# Substitutions in a minibinder for an IS200/IS605 family transposase

The target was an IS200/IS605 family transposase from Spirosomataceae.

Target sequence: MANTYRKVYLHLVFAVKNRNALLDNKWRADLFKYISKTLTNRGHFTLAVNGYHDHIHIFFDYNGKELIEEVVREIKKTSSNYIKERELTSAKFEWQSGYGVFSHGFRERDAIIKYIVNQEAHHSGRSFRNEYLSLLKSFEVDFKDEYVFDFISDK

Starting binder sequence: MTKEELEEVFKNYDSDLKDLFLELAEEGKVELDSVEPIDDNRVTIFFTNGQSFIARKKTKEDQ

Computed backbone of the complex, before any changes:
């Protein structure tokens, strides 16, 4: 619609199944570019995509024209196929079931982009588990340890 | 240098993220990889670490 104005920033986080360190730094950046293109082709506006050997962060301006679950499903499906078709891993590649999604305001946009760009540096001394628990706490998300543990446990 | 290459791109394209990514390039956090067209008025700017964002062609009034 010509007179619809929207700024809805979403930060998605999800991990490789069993926290396997399968996102090799030799091809990880190409995967992130592919994910960015997927989002752009669906009419979203990609702001940052980065991650580490076992998880990914995606930050984008959400277009509001499809369900969040549909966006996540498409990203997981196409990125998984990208990895499999190119035989980028020797072990079987799968994303962990589930995801975190967190909204941010415009004033937080640049800080979140910087945070995501610096993932390599952040994880030189900080695990994904600690990072994800901090996100849940900062958004006051209630969780049961037994369910979150399967998603965030180090292998 | 990647900052200088990025500054050259911003002579013809604009984005709300310009100043942020120039800062990141100065700090060595991003490096320009390619500029790929989306349509007649928009491009995607890609960085070697996999980051990207959309920029729009400047109009003559902007130049």
């Amino acid at each position: 619609m010509a007179n619809t104005y929207r700024k809805v920033y979403l930060h998605l986080v999800f991990a490789v199944k069993n926290r396997n360190a399968l996102l090799d730094n030799k091809w990880r950046a190409d995967l992130f570019k592919y994910i960015s293109k997927t989002l752009t082709n669906r009419g979203h506006f990609t702001l940052a995509v980065n991650g580490y050997h076992d998880h990914i962060h995606i930050f984008f301006d959400y277009n509001g024209k499809e369900l969040i679950e549909e966006v996540v499903r498409e990203i997981k499906k196409t990125s998984s196929n990208y990895i499999k078709e190119r035989e980028l891993t020797s072990a079987k590649f799968e994303w962990q079931s589930g995801y975190g999604v967190f909204s941010h305001g415009f004033r937080e946009r640049d800080a979140i982009i910087k945070y995501i760009v610096n993932q390599e540096a952040h994880h030189s001394g900080r695990s994904f588990r600690n990072e994800y628990l901090s996100l849940l706490k900062s958004f006051e998300v209630d969780f049961k340890d037994e369910y979150v543990f399967d998603f965030i446990s180090d292998k | 240098m990647t900052k200088e290459e990025l500054e050259e791109v911003f002579k013809n394209y604009d984005s709300d993220l310009k100043d942020l990514f120039l800062e990141l390039a100065e700090e060595g956090k991003v490096e320009l990889d390619s500029v790929e067209p989306i349509d007649d008025n928009r491009v995607t700017i890609f960085f070697t670490n996999g980051q990207s964002f959309i920029a729009r062609k400047k109009t003559k009034e902007d130049q």

All structures and binding effects described here were computed, and none was measured.

## The binder's strands and the loops near them

Phe46 to Asp with Gln51 to Leu gave weaker predicted binding than the starting design. The binder's Phe46 had lain against target Lys33 and Lys37. Asp reached only Lys33, and binder Glu36 lost its salt bridge to Lys37. Leu51 still touched target Ala48 and Val117, but its nonpolar side chain could not replace glutamine's hydrogen bond to the Val49 backbone.

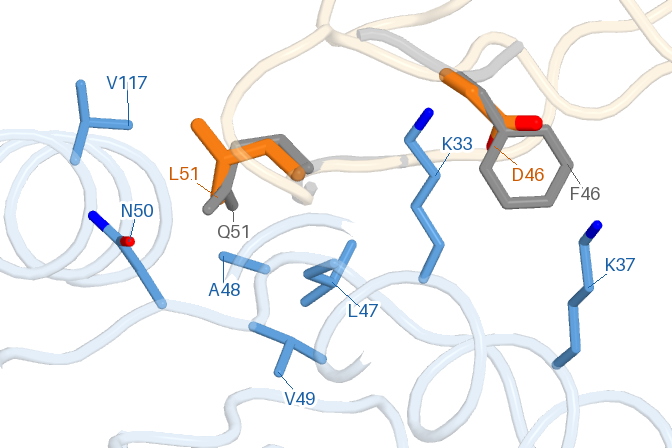
Gln51 to Leu and Phe46 to Asp near target Lys33, Lys37, Val49 and Val117, with old side chains gray, new ones orange and target residues blue. These views use one predicted model apiece and draw its polar contacts as dashes; only those that persist from model to model count as bonds in the text.

Leu17 to Ile with Ile54 to Thr outperformed the start in silico and became the best design so far. Ile17 kept leucine's contacts with target Arg109 and Ile113 and added Leu47. Thr54 stayed against target Phe45 and hydrogen-bonded to the Thr46 backbone, both through its own backbone and through its hydroxyl, much like a strand joining a sheet. Elsewhere, binder Asp16 gained a salt bridge to target Lys7, and binder Arg42 bonded to the backbone of target Thr40 and His44.

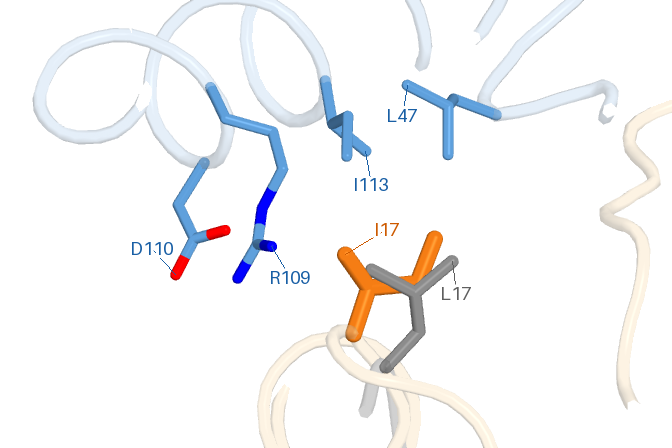
Leu17 to Ile beside target Leu47, Arg109 and Ile113.

Lys29 to Leu with Gln51 to Phe was strongly disfavored by the calculation. Leu29 traded a hydrogen bond to target Asn118 for contact with Val117. Phe51 spread over target Ala48, Val49, Asn50, Ile116 and Val117 but gave up the backbone hydrogen bond. Binder Asp16 and Ile17 lost their links to target Lys7 and Leu47, so the bulky ring may have shifted the binder.

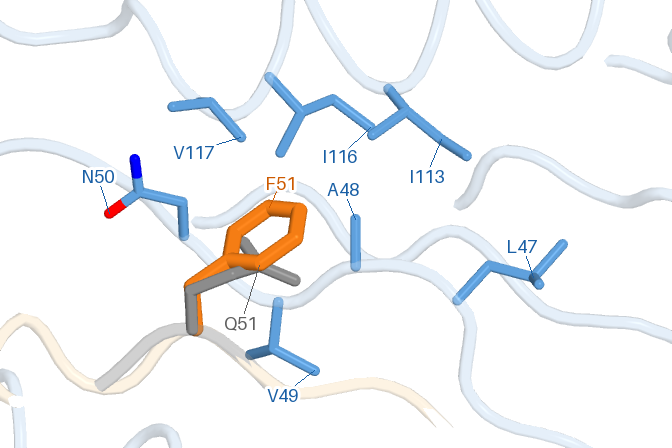
Gln51 to Phe among target Ala48, Val49, Asn50, Ile116 and Val117.

Predicted binding was far weaker with Phe46 to Asp, Gly50 to Asp and Ser52 to Tyr, and the binder could not be placed reliably. Its Gly50 had sat just off target Ala29, Phe32, Lys33 and Val49, and its Ser52 had hydrogen-bonded to target Ser36. Asp46 had earlier left a defined complex, so crowding at positions 50 or 52 seemed the likelier cause.

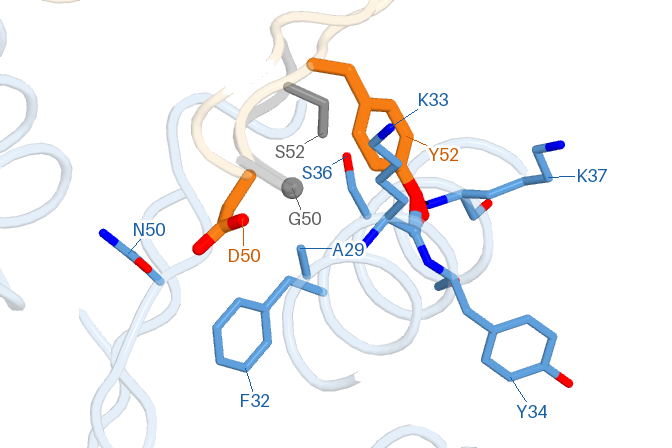
Ser52 to Tyr and Gly50 to Asp near target Ala29, Phe32, Lys33 and Ser36.

Phe21 to Ile, Phe46 to Tyr and Thr48 to Asp together had a negative predicted effect. The shorter Ile21 lost the ring's contact with target Ile113. Tyr46, although aromatic, touched Lys33 without Lys37, and binder Glu36 again lost its salt bridge. Asp48 only grazed target Ala29 and Lys33, with no charge pairing to compensate.

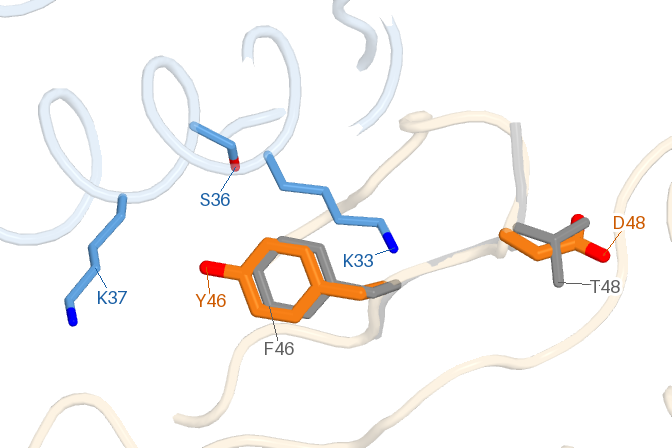
Phe46 to Tyr and Thr48 to Asp near target Lys33, Ser36 and Lys37.

Lys29 to Val, Leu32 to Phe and Gln51 to Val gave stronger predicted binding, and all were carried forward. Val51 rested against target Asn50 and Val117, Val29 only skimmed Val117 and Asn118, and binder position 32 had no lasting contact before or after. The hydrogen bonds of Lys29 and Gln51 were evidently dispensable. The contacts did not explain the gain, though valine's preference for strands may have helped at 51.

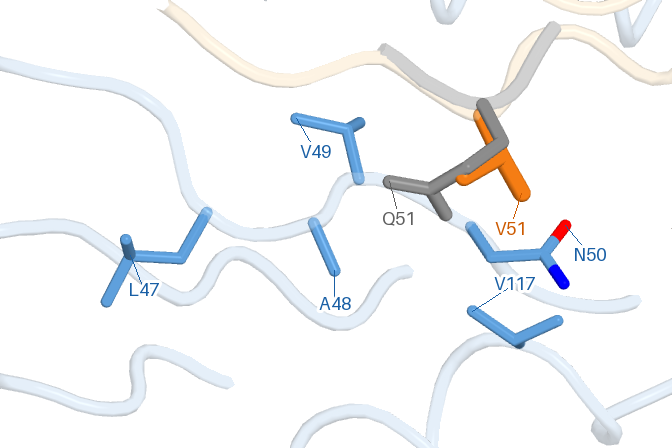
Gln51 to Val near target Ala48, Val49, Asn50 and Val117.

## Around target Phe45, Leu47 and Lys37

Ile17 to Leu with Phe53 to Leu was predicted to be very harmful. Both original side chains had touched target Leu47, and neither leucine did. Binder Asp16 also lost its bonds to target Lys7 and Arg109. Hydrophobicity alone seemed insufficient here: covering Leu47 probably depended on side-chain shape and reach.

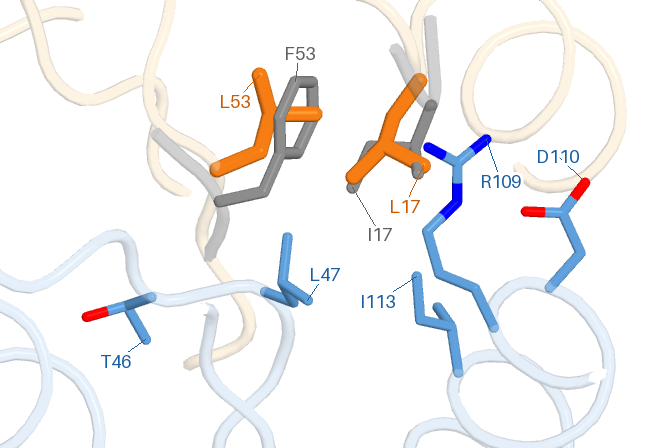
Ile17 to Leu and Phe53 to Leu around target Thr46, Leu47, Arg109 and Ile113.

The variant with Val29 to Ser, Glu36 to Gln and Phe46 to Ile underperformed badly in silico. Ser29 remained as marginal as valine. Neutral Gln36 lost the salt bridge to target Lys37, and Ile46 touched only Lys33. Lys37 had thus lost both an acid for its charged tip and a ring for its hydrocarbon stem, a plausible reason for the drop.

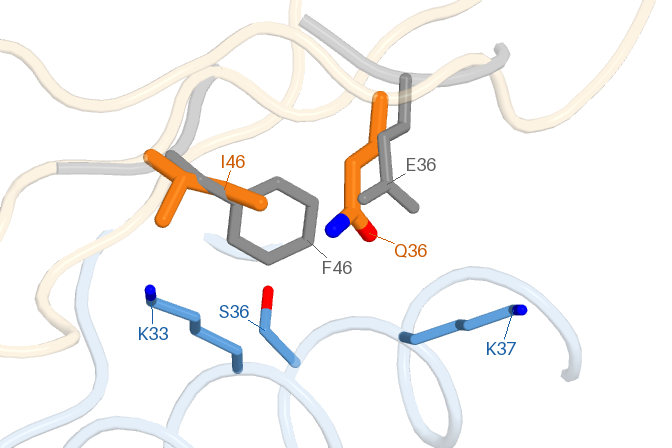
Phe46 to Ile and Glu36 to Gln beside target Lys33 and Lys37.

The predicted effect of Thr48 to Ser, Thr54 to Ile and Arg56 to Ala was strongly negative. Ile54 still met target Phe45 but made no hydrogen bonds to Thr46. Ala56 was too short to follow arginine onto Phe45, and Ser48 lost a faint contact with target Ala29. Binder Asp16 switched its salt bridge from Lys7 to Arg109 and Ile17 left Leu47, suggesting a shifted fit.

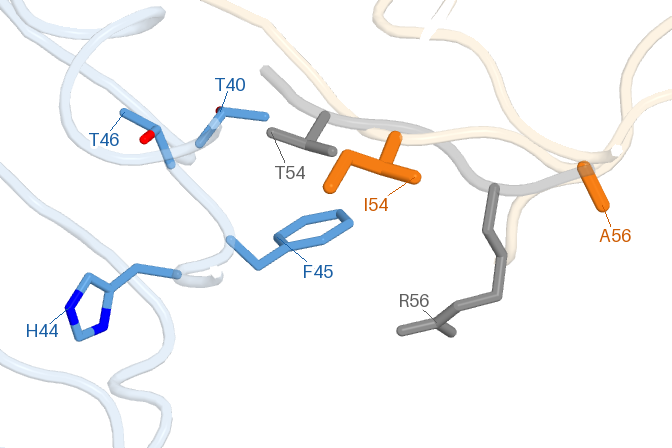
Thr54 to Ile and Arg56 to Ala near target Phe45 and Thr46.

## The binder's second helix and nearby strands

The calculation favored Glu5 to Gln, Leu20 to Ile and Phe21 to Tyr, making this variant the best design so far. Tyr21 kept the ring against target Ile113 and Val117 and added a hydrogen bond to the Leu47 backbone, an attractive though unisolated explanation. Ile20 held target Asp110 and Ile113 but released Lys114, which gained a salt bridge from binder Glu27. Binder position 5 stayed out of contact.

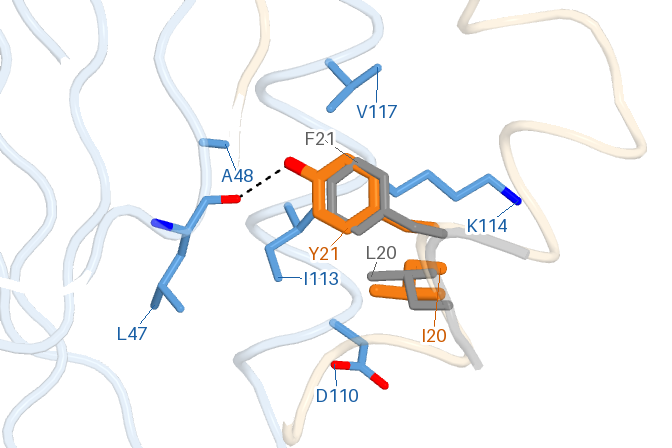
Phe21 to Tyr and Leu20 to Ile near target Leu47, Asp110, Ile113, Lys114 and Val117.

With Tyr21 to His, Gly50 to Glu and Ser52 to Leu, predicted binding became much weaker and the model found no dependable placement. The variant removed the tyrosine hydroxyl that bonded to target Leu47 and the serine hydroxyl that bonded to target Ser36. As before, enlarging binder positions 50 and 52 together accompanied the loss of a defined complex, consistent with little room there.

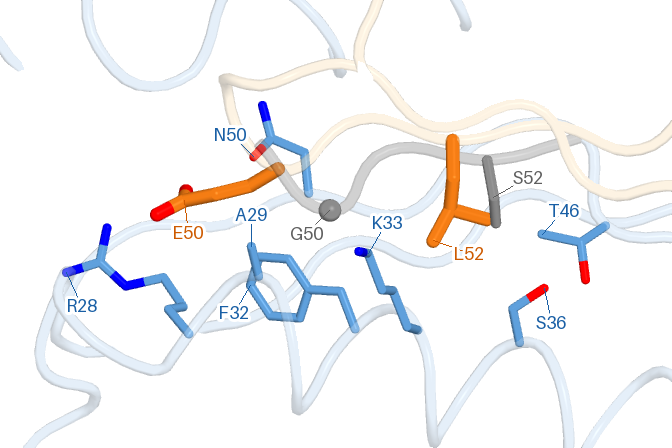
Gly50 to Glu and Ser52 to Leu near target Ala29, Phe32, Lys33 and Ser36.

Asp16 to Glu, Leu24 to Tyr and Phe32 to Leu were collectively disfavored by the calculation. Glu16 paired with both target Lys7 and Arg109, though without aspartate's backbone hydrogen bond to Arg109. Tyr24 kept Val117, leaned on Lys114 and hydrogen-bonded to Asn118, while Leu32 made no contact. Binder Glu23 and Glu27 both lost their salt bridges to Lys114, perhaps because the ring intruded.

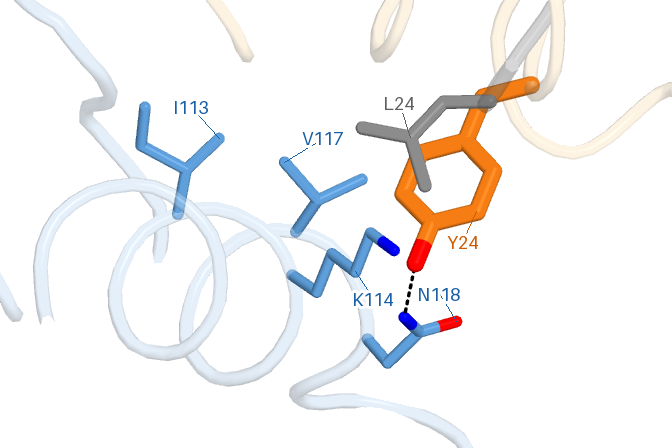
Leu24 to Tyr beside target Lys114, Val117 and Asn118.

Ile20 to Asn, Val29 to Leu and Arg56 to Phe weakened predicted binding. Asn20 hydrogen-bonded to the backbone of target Asp110 but abandoned Ile113, and binder Glu23 lost its salt bridge to Lys114. Leu29 stayed peripheral and Phe56 still touched target Phe45. A polar group was probably a poor exchange for nonpolar cover over Ile113.

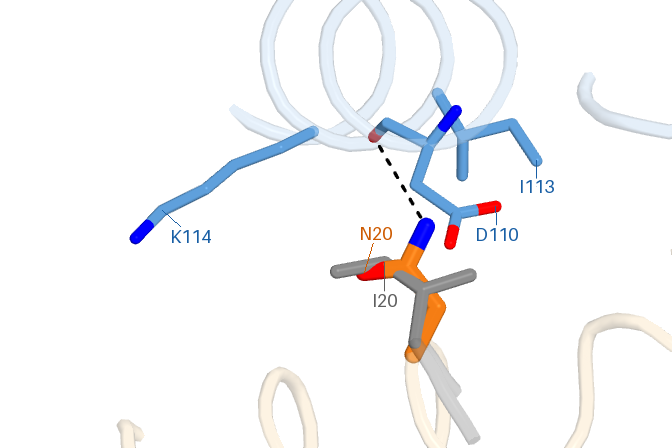
Ile20 to Asn beside target Asp110, Ile113 and Lys114.

## The target's Thr40 to Leu47 stretch and Lys114

Arg42 to Ala, Phe47 to Asp and Phe53 to Leu had a large negative predicted effect. The long binder arginine had lain against target Phe45 and bonded to the backbone of Thr40 and His44; alanine did neither. Leu53 only brushed target Thr46 and Leu47. Binder position 47 hardly reached target Lys33 in either form, so any cost there may have come through the binder's own fold.

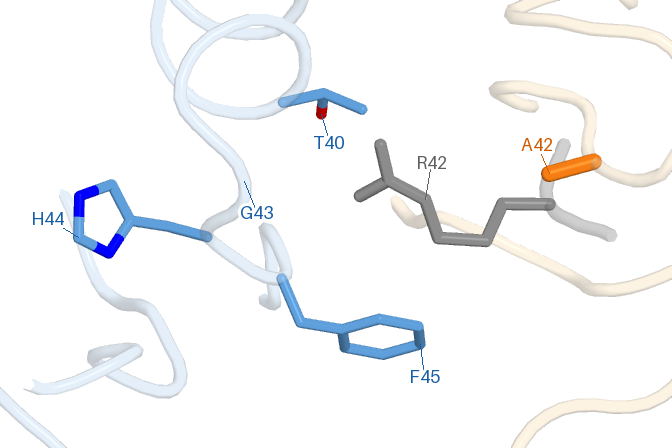
Arg42 to Ala near target Thr40, His44 and Phe45.

Leu24 to Phe with Thr54 to Val underperformed the best design so far in silico. Val54 kept the main-chain pairing with target Thr46 but lacked the hydroxyl bond, and binder Arg42 lost its backbone partners. Phe24 extended from target Val117 onto Ile113 and Lys114, yet binder Glu27 lost its salt bridge to Lys114, as it had with tyrosine at 24.

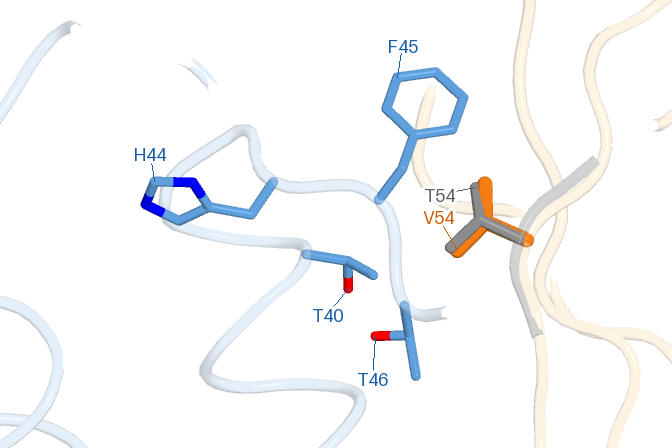
Thr54 to Val beside target Phe45 and Thr46.

Glu27 to Leu with Phe47 to Leu made predicted binding far weaker. Leu27 could not pair with target Lys114, and binder Leu47 lost the slight contact with Lys33. The binder's Arg42 also let go of target His44, and its Val51 of Val117. These scattered losses hinted that Phe47 helped support the binder's shape, although the lost charge could also have mattered.

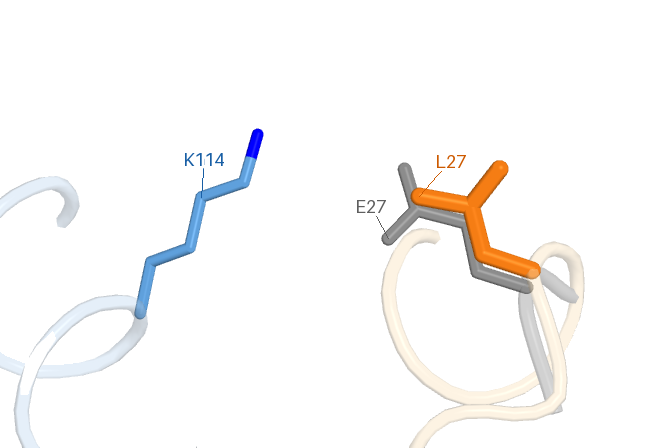
Glu27 to Leu beside target Lys114.

Ile17 to Leu, Ile20 to Leu and Thr54 to Ile, all returns to starting residues, were strongly disfavored by the calculation. Leu17 again missed target Leu47, and Ile54 again made no hydrogen bonds to Thr46. Leu20 regained contact with target Lys114 while binder Glu27 lost its salt bridge there. Binder Asp16 also parted from Lys7, and Tyr21 from Val117.

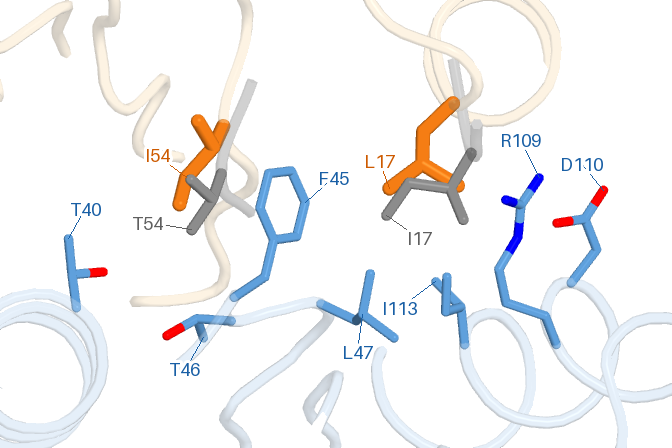
Ile17 to Leu and Thr54 to Ile near target Phe45, Thr46, Leu47, Arg109 and Ile113.

## What the predictions favored

The overall best design carried Gln5, Ile17, Ile20, Tyr21, Val29, Phe32, Val51 and Thr54. It far outperformed the start in silico, with a confidently predicted interface.

Final binder sequence: MTKEQLEEVFKNYDSDIKDIYLELAEEGVVEFDSVEPIDDNRVTIFFTNGVSFTARKKTKEDQ

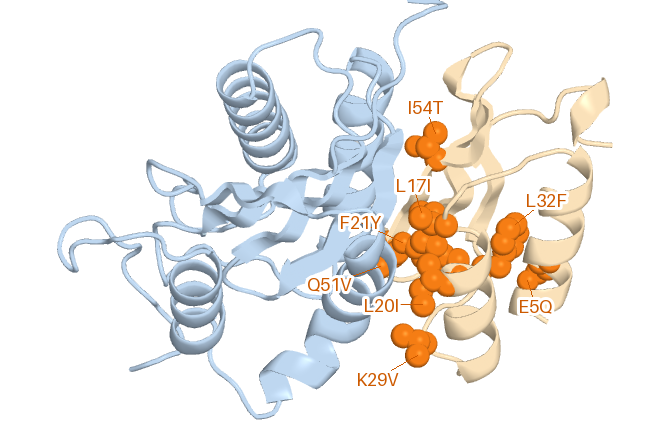
The whole final complex, with the target pale blue, the binder pale orange and side chains differing from the start as orange spheres.

Because substitutions came in groups, preferences at single positions remained inferences. The predictions favored well-shaped hydrophobic cover over target Leu47, Ile113 and Val117, supplied by binder Ile17, Ile20, Tyr21, Leu24, Val51 and Phe53. They also favored hydrogen bonds to the target's exposed backbone: Tyr21 to Leu47, Thr54 to Thr46, and Arg42 to Thr40 and His44, with a long side chain at binder position 56 against Phe45.

The target's lysines were best met by binder acids: Asp16 for Lys7, Glu23 and Glu27 for Lys114, Asp33 for Lys33, and Glu36 for Lys37. Binder Phe46 lay across Lys33 and Lys37, which no tested replacement managed, and small Gly50 and Ser52 suited the close approach near Lys33 and Ser36.

The calculation disfavored variants that enlarged binder positions 50 and 52, put rings at 24 or 51, placed a polar residue at 20, returned to leucine at 17, removed the hydroxyl at 54, or replaced phenylalanine at 46, 47 or 53. Extra contacts were not predicted to help when they came at the expense of established salt bridges and backbone hydrogen bonds.